# Shaping a minibinder against a DinB-like protein

We began with an 88-residue minibinder that laid its first helix across a largely helical face of its target, a DinB-like domain-containing protein from Bacillales.

The target: MENPMLAAVKTLLKETFEGPEGNGSWYTESKPGTGLFGTLEGLSAEEASIPVNGTTIAAQTDHTRYYVWVARSYLNGEEPDKDWEASWKITGVDTNTWTQFTSELLQEYTTLLTLIDSLTSLDEQTYTGLLGAIAHSAYHLGSIRQMIKAIKVPSQP

The starting design: GYTNDTLKFWRPMLAIIRYVVEQGKKAGDTWQLDLVNVLIAVSKDGSKVYFQANVVNSKGEKTEKYFRFDKATGKVKEVTEAEFDPAN

A model of the two together, with the target as the first chain:
Amino acid sequence: MENPMLAAVKTLLKETFEGPEGNGSWYTESKPGTGLFGTLEGLSAEEASIPVNGTTIAAQTDHTRYYVWVARSYLNGEEPDKDWEASWKITGVDTNTWTQFTSELLQEYTTLLTLIDSLTSLDEQTYTGLLGAIAHSAYHLGSIRQMIKAIKVPSQP
Amino acid sequence: GYTNDTLKFWRPMLAIIRYVVEQGKKAGDTWQLDLVNVLIAVSKDGSKVYFQANVVNSKGEKTEKYFRFDKATGKVKEVTEAEFDPAN
């Protein structure tokens, strides 16, 4: 039987990345495609590179991947070679780089879920790290969704 | 290299990835879907998405496999190469 706390972590991670499954949501809109992958699916590399308030959706996406990778590495018993500043160096991307970012995000997310399924114990530090991965990913989901609205609203006098 | 269509088909891709992981567990092994060189085909009526991809086992050995994602049900099935080409 799965630990109920780990089941809850997976539930919220799935909502953050995949969105609600049609019977309600905890913090996304209660309709398909409102998680991170559905949100990013409609963006070109050009759109992901438009500056909004000093950042871009591409930067937010790659930073989300970085944070998931850090969380996944700790869960795997590693000390990741962290570089917070490098995780924010991206300002714009071409199509190939955008495809790489989103594919790597998908891979890190699925790897994290697989590692959660293999956990045999749960201490406070591990649990806090998993809750942190949820919170940070949902934070950037919210930021990205607002940035999309900003880039798609025509300028008005 | 990575397929340019990965994000456009993220929901079917996640379903295939999960299916591959579960099939590896049933075989007593650990399997992963290789996201490099994935081929994606959509059926003529748009109701199904087909994938040709390598499955990597715990020894790093690659096996070419074919999958179908049914948009209406969300279900995945392993299919034959002959079934992979439904757009024709």

Along that helix, L7 sat against target L40, E41 and T102, and W10 covered target E18, F37, G38 and E41. Further along, M13, L14 and I17 met a patch that included target L106, Y109 and T110, while R18 formed a salt bridge with target E18. From the binder's loops, Y2 reached target Q100 and S103, and L35 reached target L106 and Q107. All the structures here, and every verdict on whether binding rose, fell or held, came from computation rather than measurement.

## W10→F

Let's start at binder position 10, where phenylalanine replaced a tryptophan that lay against target E18, F37, G38 and E41 and hydrogen-bonded to E41. Compared with the starting design, this variant was predicted to impair binding. F10 kept only E18 and F37. Its ring is smaller and has no NH to donate, and both differences probably mattered.

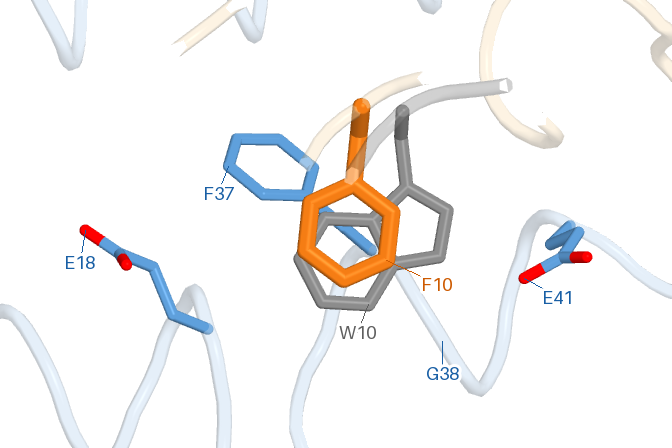
W10→F beside target E18, F37, G38 and E41, with the old side chain in gray, the new one in orange and the target's residues in blue. These views use one predicted model apiece and draw its polar contacts as dashes; some don't hold up in repeat predictions, and the text doesn't count them.

## W10→N

Asparagine, small and polar, next stood in for that same tryptophan over target F37 and E41. The mutation was predicted to impair binding severely. The binder could not be placed reliably on the target, so we can only infer that the loss of the broad ring was responsible.

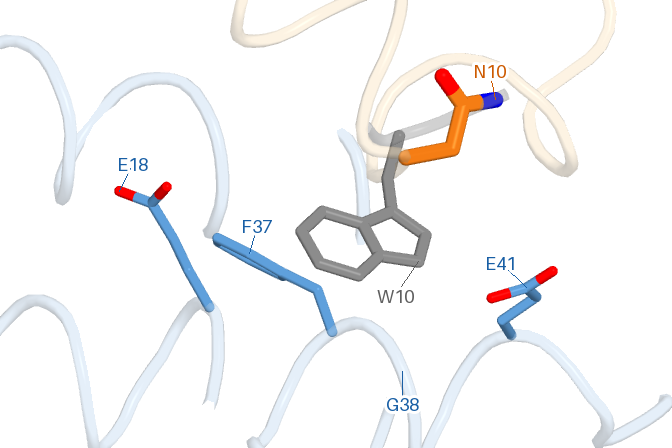
W10→N, laid onto the earlier design's pose, with target E18, F37, G38 and E41.

## L7→W

One helical turn away, binder L7 touched target L40, E41 and T102. Changing it to tryptophan was predicted to impair binding, and the starting design stayed in front. W7 kept those neighbors and added target F37, while binder Y2 let go of target S103. The rigid ring may have been an awkward fit, despite its longer reach.

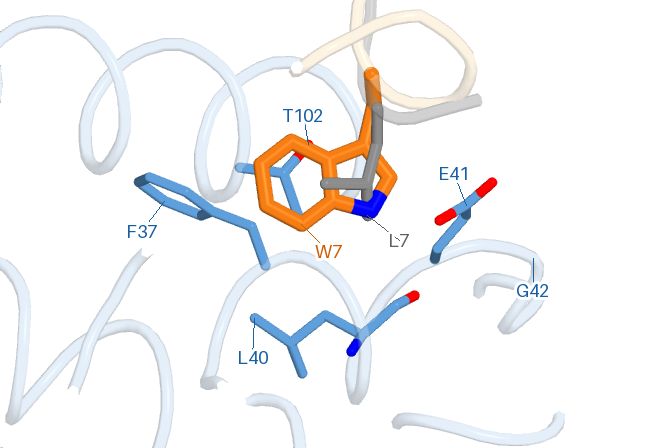
L7→W among target F37, L40, E41, G42 and T102.

## R11→N

Binder R11, on the same helix, only grazed the target loop at P32 and G33. With asparagine in its place, the prediction was for impaired binding. N11 found no lasting partner, and the binder settled differently on the target. Arginine's length or charge may have helped orient it near acidic target residues, though such faint contacts leave the cause open.

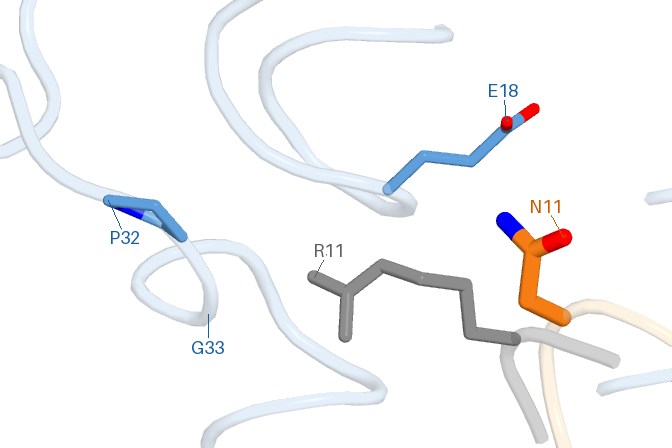
R11→N near target E18, P32 and G33.

## T6→V

Near the start of the helix, binder T6 brushed target S103 and L106. Valine here was predicted to improve binding, and the variant became the best design so far. V6 rested against S103 and the backbone of binder L33 gained a hydrogen bond to target Q107, although binder Y2 lost target S103 and binder L14 lost target F37. Valine is much like threonine with a methyl in place of the hydroxyl, so it plausibly suited a partly buried spot. The mutation was carried forward.

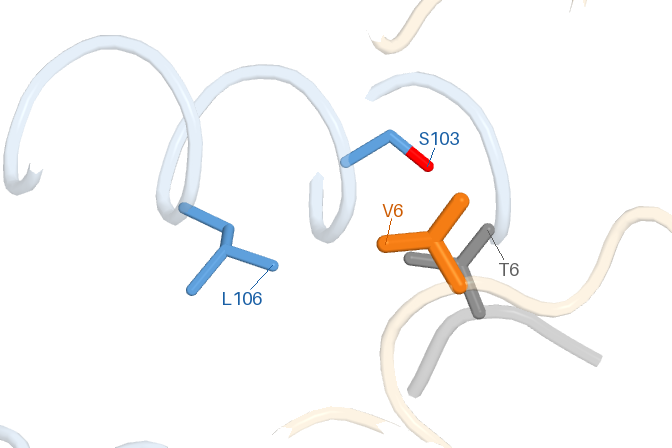
T6→V next to target S103 and L106.

## W10→F, with V6 in place

In this background, binder W10 still spanned target E18, F37, G38 and E41, with its hydrogen bond to E41. Relative to the V6 design, substituting phenylalanine was predicted to impair binding. F10 touched F37, G38 and E41 but lost E18. Both phenylalanine variants lacked the hydrogen bond, which suggests that an aromatic ring alone did only part of the job.

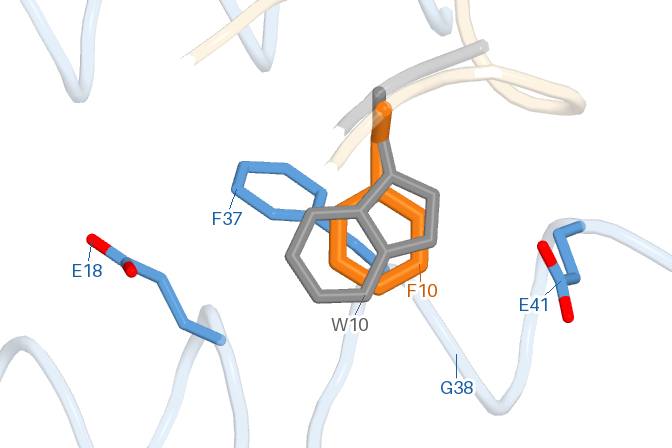
W10→F with target E18, F37, G38 and E41 around it.

## W10→N, with V6 in place

Asparagine then replaced the tryptophan on that same patch of the V6 design's interface. It was predicted to impair binding, so W10 stayed. Notice that N10 did hydrogen-bond to target E41, yet its packing shrank to target F37 alone. Taken with phenylalanine, this implies that the site favored a wide surface and a donor together, as tryptophan provides.

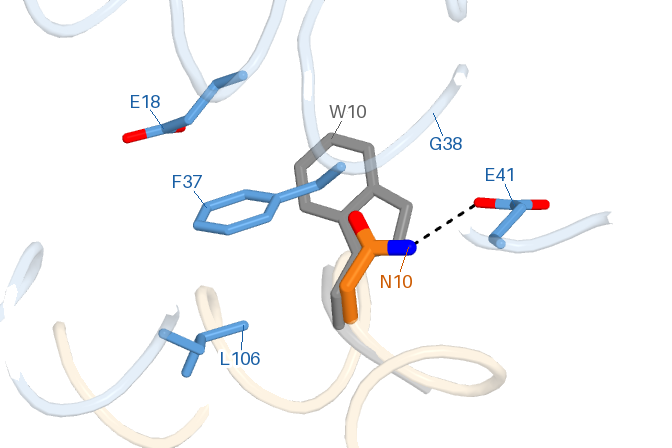
W10→N facing target E18, F37, G38, E41 and L106.

## L35→E

Now we move to a binder loop, where L35 leaned on target L106 and Q107. Glutamate was predicted to leave binding about the same, and leucine was retained. E35 kept both neighbors, added target T110 and hydrogen-bonded to Q107 and T110, while binder V36 met target S103 and E104. The cost of drawing a charged group out of water may have cancelled those gains.

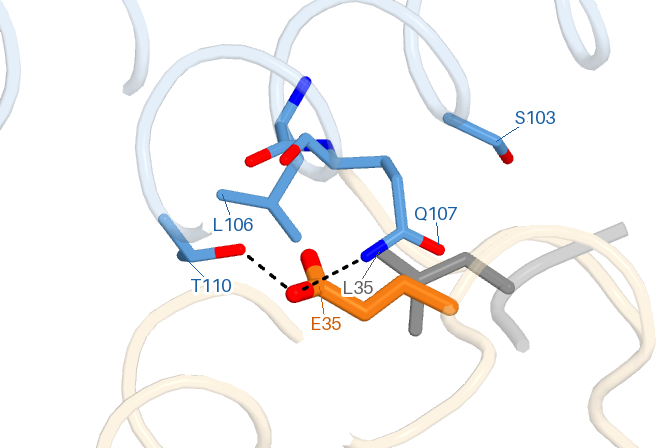
L35→E alongside target S103, L106, Q107 and T110.

## L7→M

Back on the helix, binder L7 by now touched target F37, L40, E41 and T102. Exchanging it for methionine was predicted to improve binding. M7 held all of those contacts and extended to target L106, probably because an unbranched, flexible, nonpolar chain could follow the surface more closely. The best design so far now carried T6→V/L7→M.

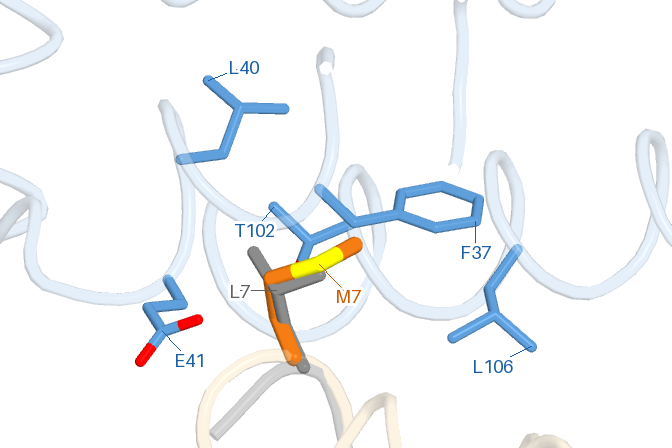
L7→M amid target F37, L40, E41, T102 and L106.

## A87→V

Binder A87 lay in a loop near the end of the chain, with no consistent hold on the target. Predicted binding was essentially unchanged when it became valine. V87 did not engage the target either, so its extra nonpolar surface presumably had nothing to meet. Alanine stayed.

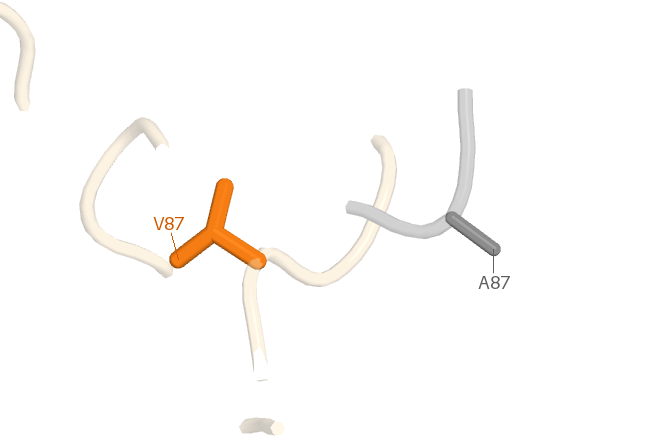
A87→V, with the old binder laid onto the new pose and no target residue close enough to draw.

## M13→I

Midway along the helix, isoleucine replaced binder M13, which rested on target L106. This variant was predicted to bind about as well as the best design so far, and it was not adopted. I13 only skimmed L106, and binder M7 lost that contact, but binder V6 and L14 picked it up. Neighboring side chains seemed able to share the work of covering this target leucine.

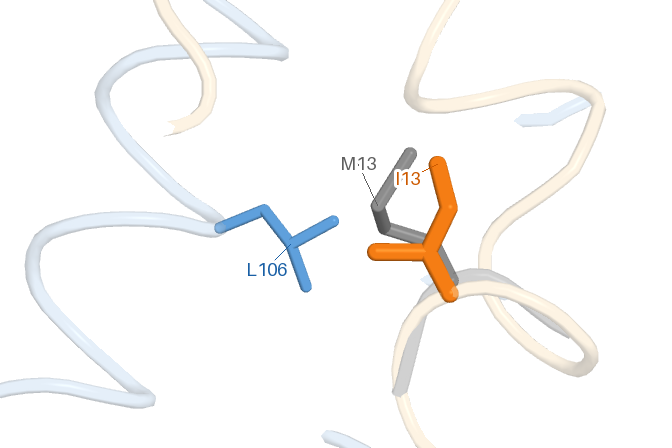
M13→I beside target L106.

## M7→R

Arginine was next at binder position 7, where methionine contacted target F37, L40, E41, T102 and L106. The change was predicted to impair binding. R7 reached target W98 and hydrogen-bonded to the backbone of target E41 and L43, but it gave up F37 and L106. The backbone of binder L35 also lost a hydrogen bond to target Q107. The new polar bonds apparently did not repay the lost nonpolar contact and the cost of partly burying a charge.

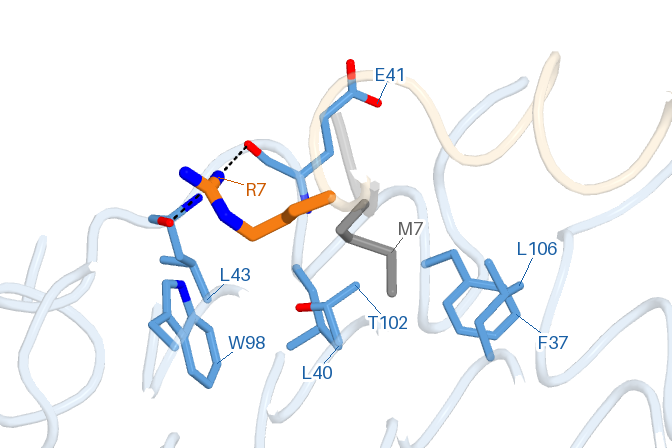
M7→R with target F37, L40, E41, L43, W98, T102 and L106.

## N4→T

In the loop before the helix, binder N4 made glancing contact with target T99. Threonine was predicted neither to improve nor to impair binding appreciably. T4 touched T99 just as lightly, so one small polar residue seemed as good as the other, and N4 remained.

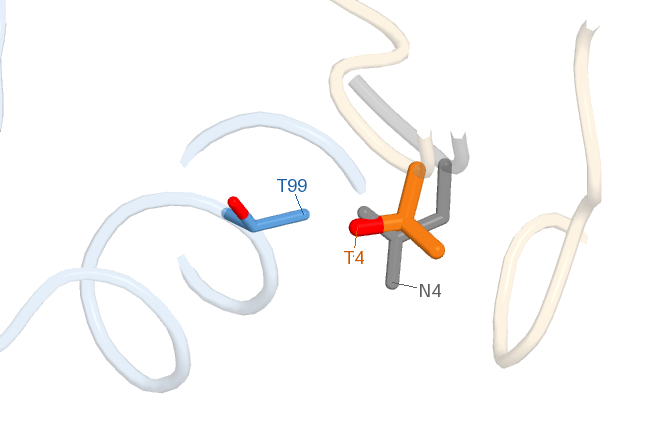
N4→T close to target T99.

## F9→H

Binder F9 belonged to the first helix but had no regular partner on the target. Turning it into histidine left predicted binding about level, and the mutation was not kept. H9 also stayed clear of the target. Even next door to W10, a side chain that did not engage the surface appeared to matter little.

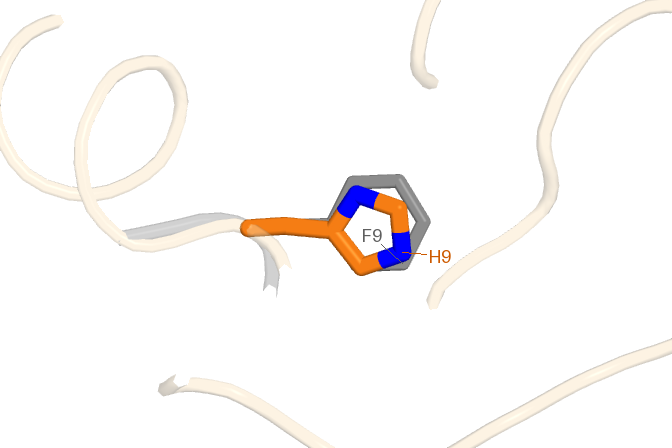
F9→H, with no target residue near enough to be shown.

## M7→W

Tryptophan then took the place of binder M7, between target F37, L40, E41, T102 and L106. This was predicted to impair binding by a wide margin. W7 lost E41 and L106, binder M13 came off L106, and the backbone of binder L35 lost its bond to target Q107. Binder L14 gained target L106 and Y109, while binder R18 drew near the like charge of target K14. As with L7→W, the likely trouble was a stiff, bulky ring, which here seemed to disturb the wider interface.

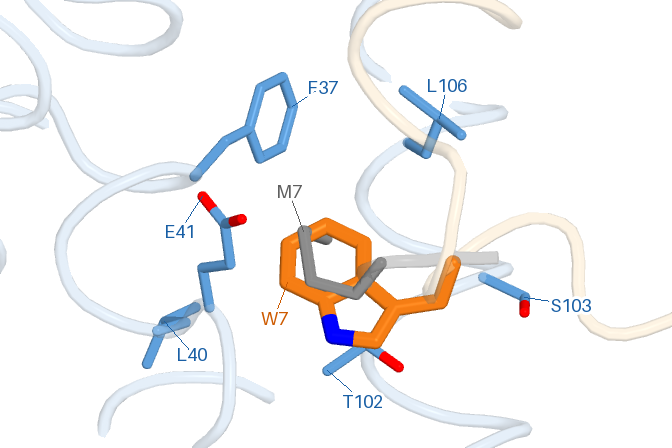
M7→W against target F37, L40, E41, T102, S103 and L106.

## I17→W

Further down the helix, binder I17 touched target T110. Tryptophan at this position was predicted to improve binding over T6→V/L7→M, and it was kept. W17 stretched from T110 to target L113, suggesting that there was room for a broad ring to cover more nonpolar surface. Binder V6 and L14 gained target L106 as binder M13 left it, and binder R18 came close to the positive charge of target K14.

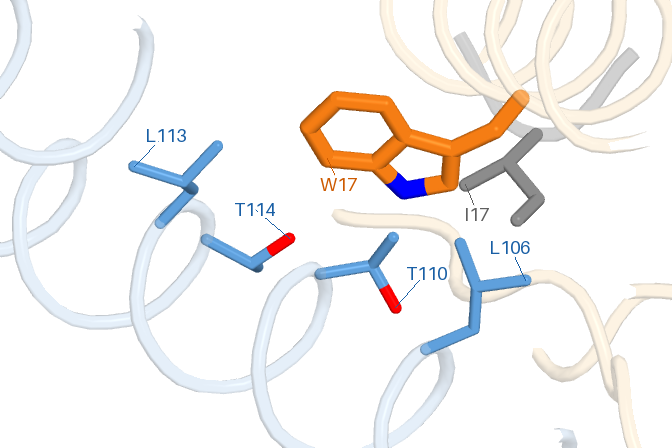
I17→W near target L106, T110, L113 and T114.

## T6→V/L7→M/I17→W

The best design overall combined these three mutations and was predicted to bind far better than the start.

Its sequence: GYTNDVMKFWRPMLAIWRYVVEQGKKAGDTWQLDLVNVLIAVSKDGSKVYFQANVVNSKGEKTEKYFRFDKATGKVKEVTEAEFDPAN

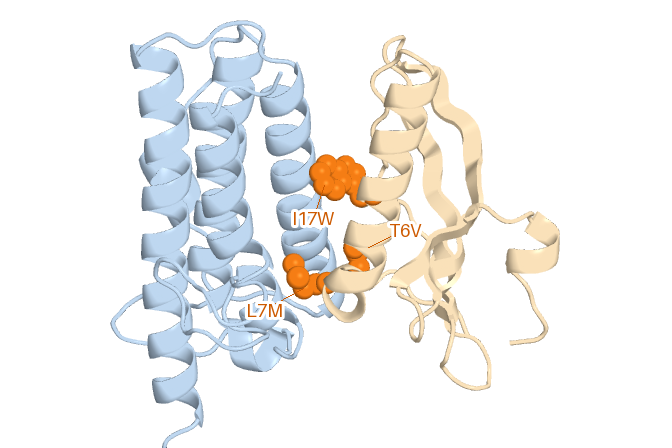
The whole final complex, with the target in pale blue, the binder in pale orange and the side chains that differ from the start as orange spheres.

Its interface was modelled with confidence. The first helix ran from target L40 and T102, across F37 and L106, to L113. Binder R11 and R18 formed salt bridges with target E41 and E18, respectively. Alongside, the backbones of binder L33 and L35 hydrogen-bonded to target Q107, and binder V36 lay against target S103 and E104.

So what did this target want from a binder? The predictions favored a largely nonpolar helical face built on binder positions 6, 7, 10, 14 and 17. That meant a small nonpolar valine at 6, a flexible methionine at 7, a tryptophan at 10 to cover target F37 and donate to target E41, and another at 17 to reach target L113. They also preferred arginine to asparagine at 11. Binder L14 and R18 made contacts but were never varied, while positions 4, 9, 13, 35 and 87 each tolerated the one substitution tried.

What the predictions disfavored was shrinking binder position 10, removing the arginine at 11, or putting a bulky ring or a positive charge at 7. Size had to suit the site: the same tryptophan that was predicted to improve binding at 17 was predicted to impair it at 7.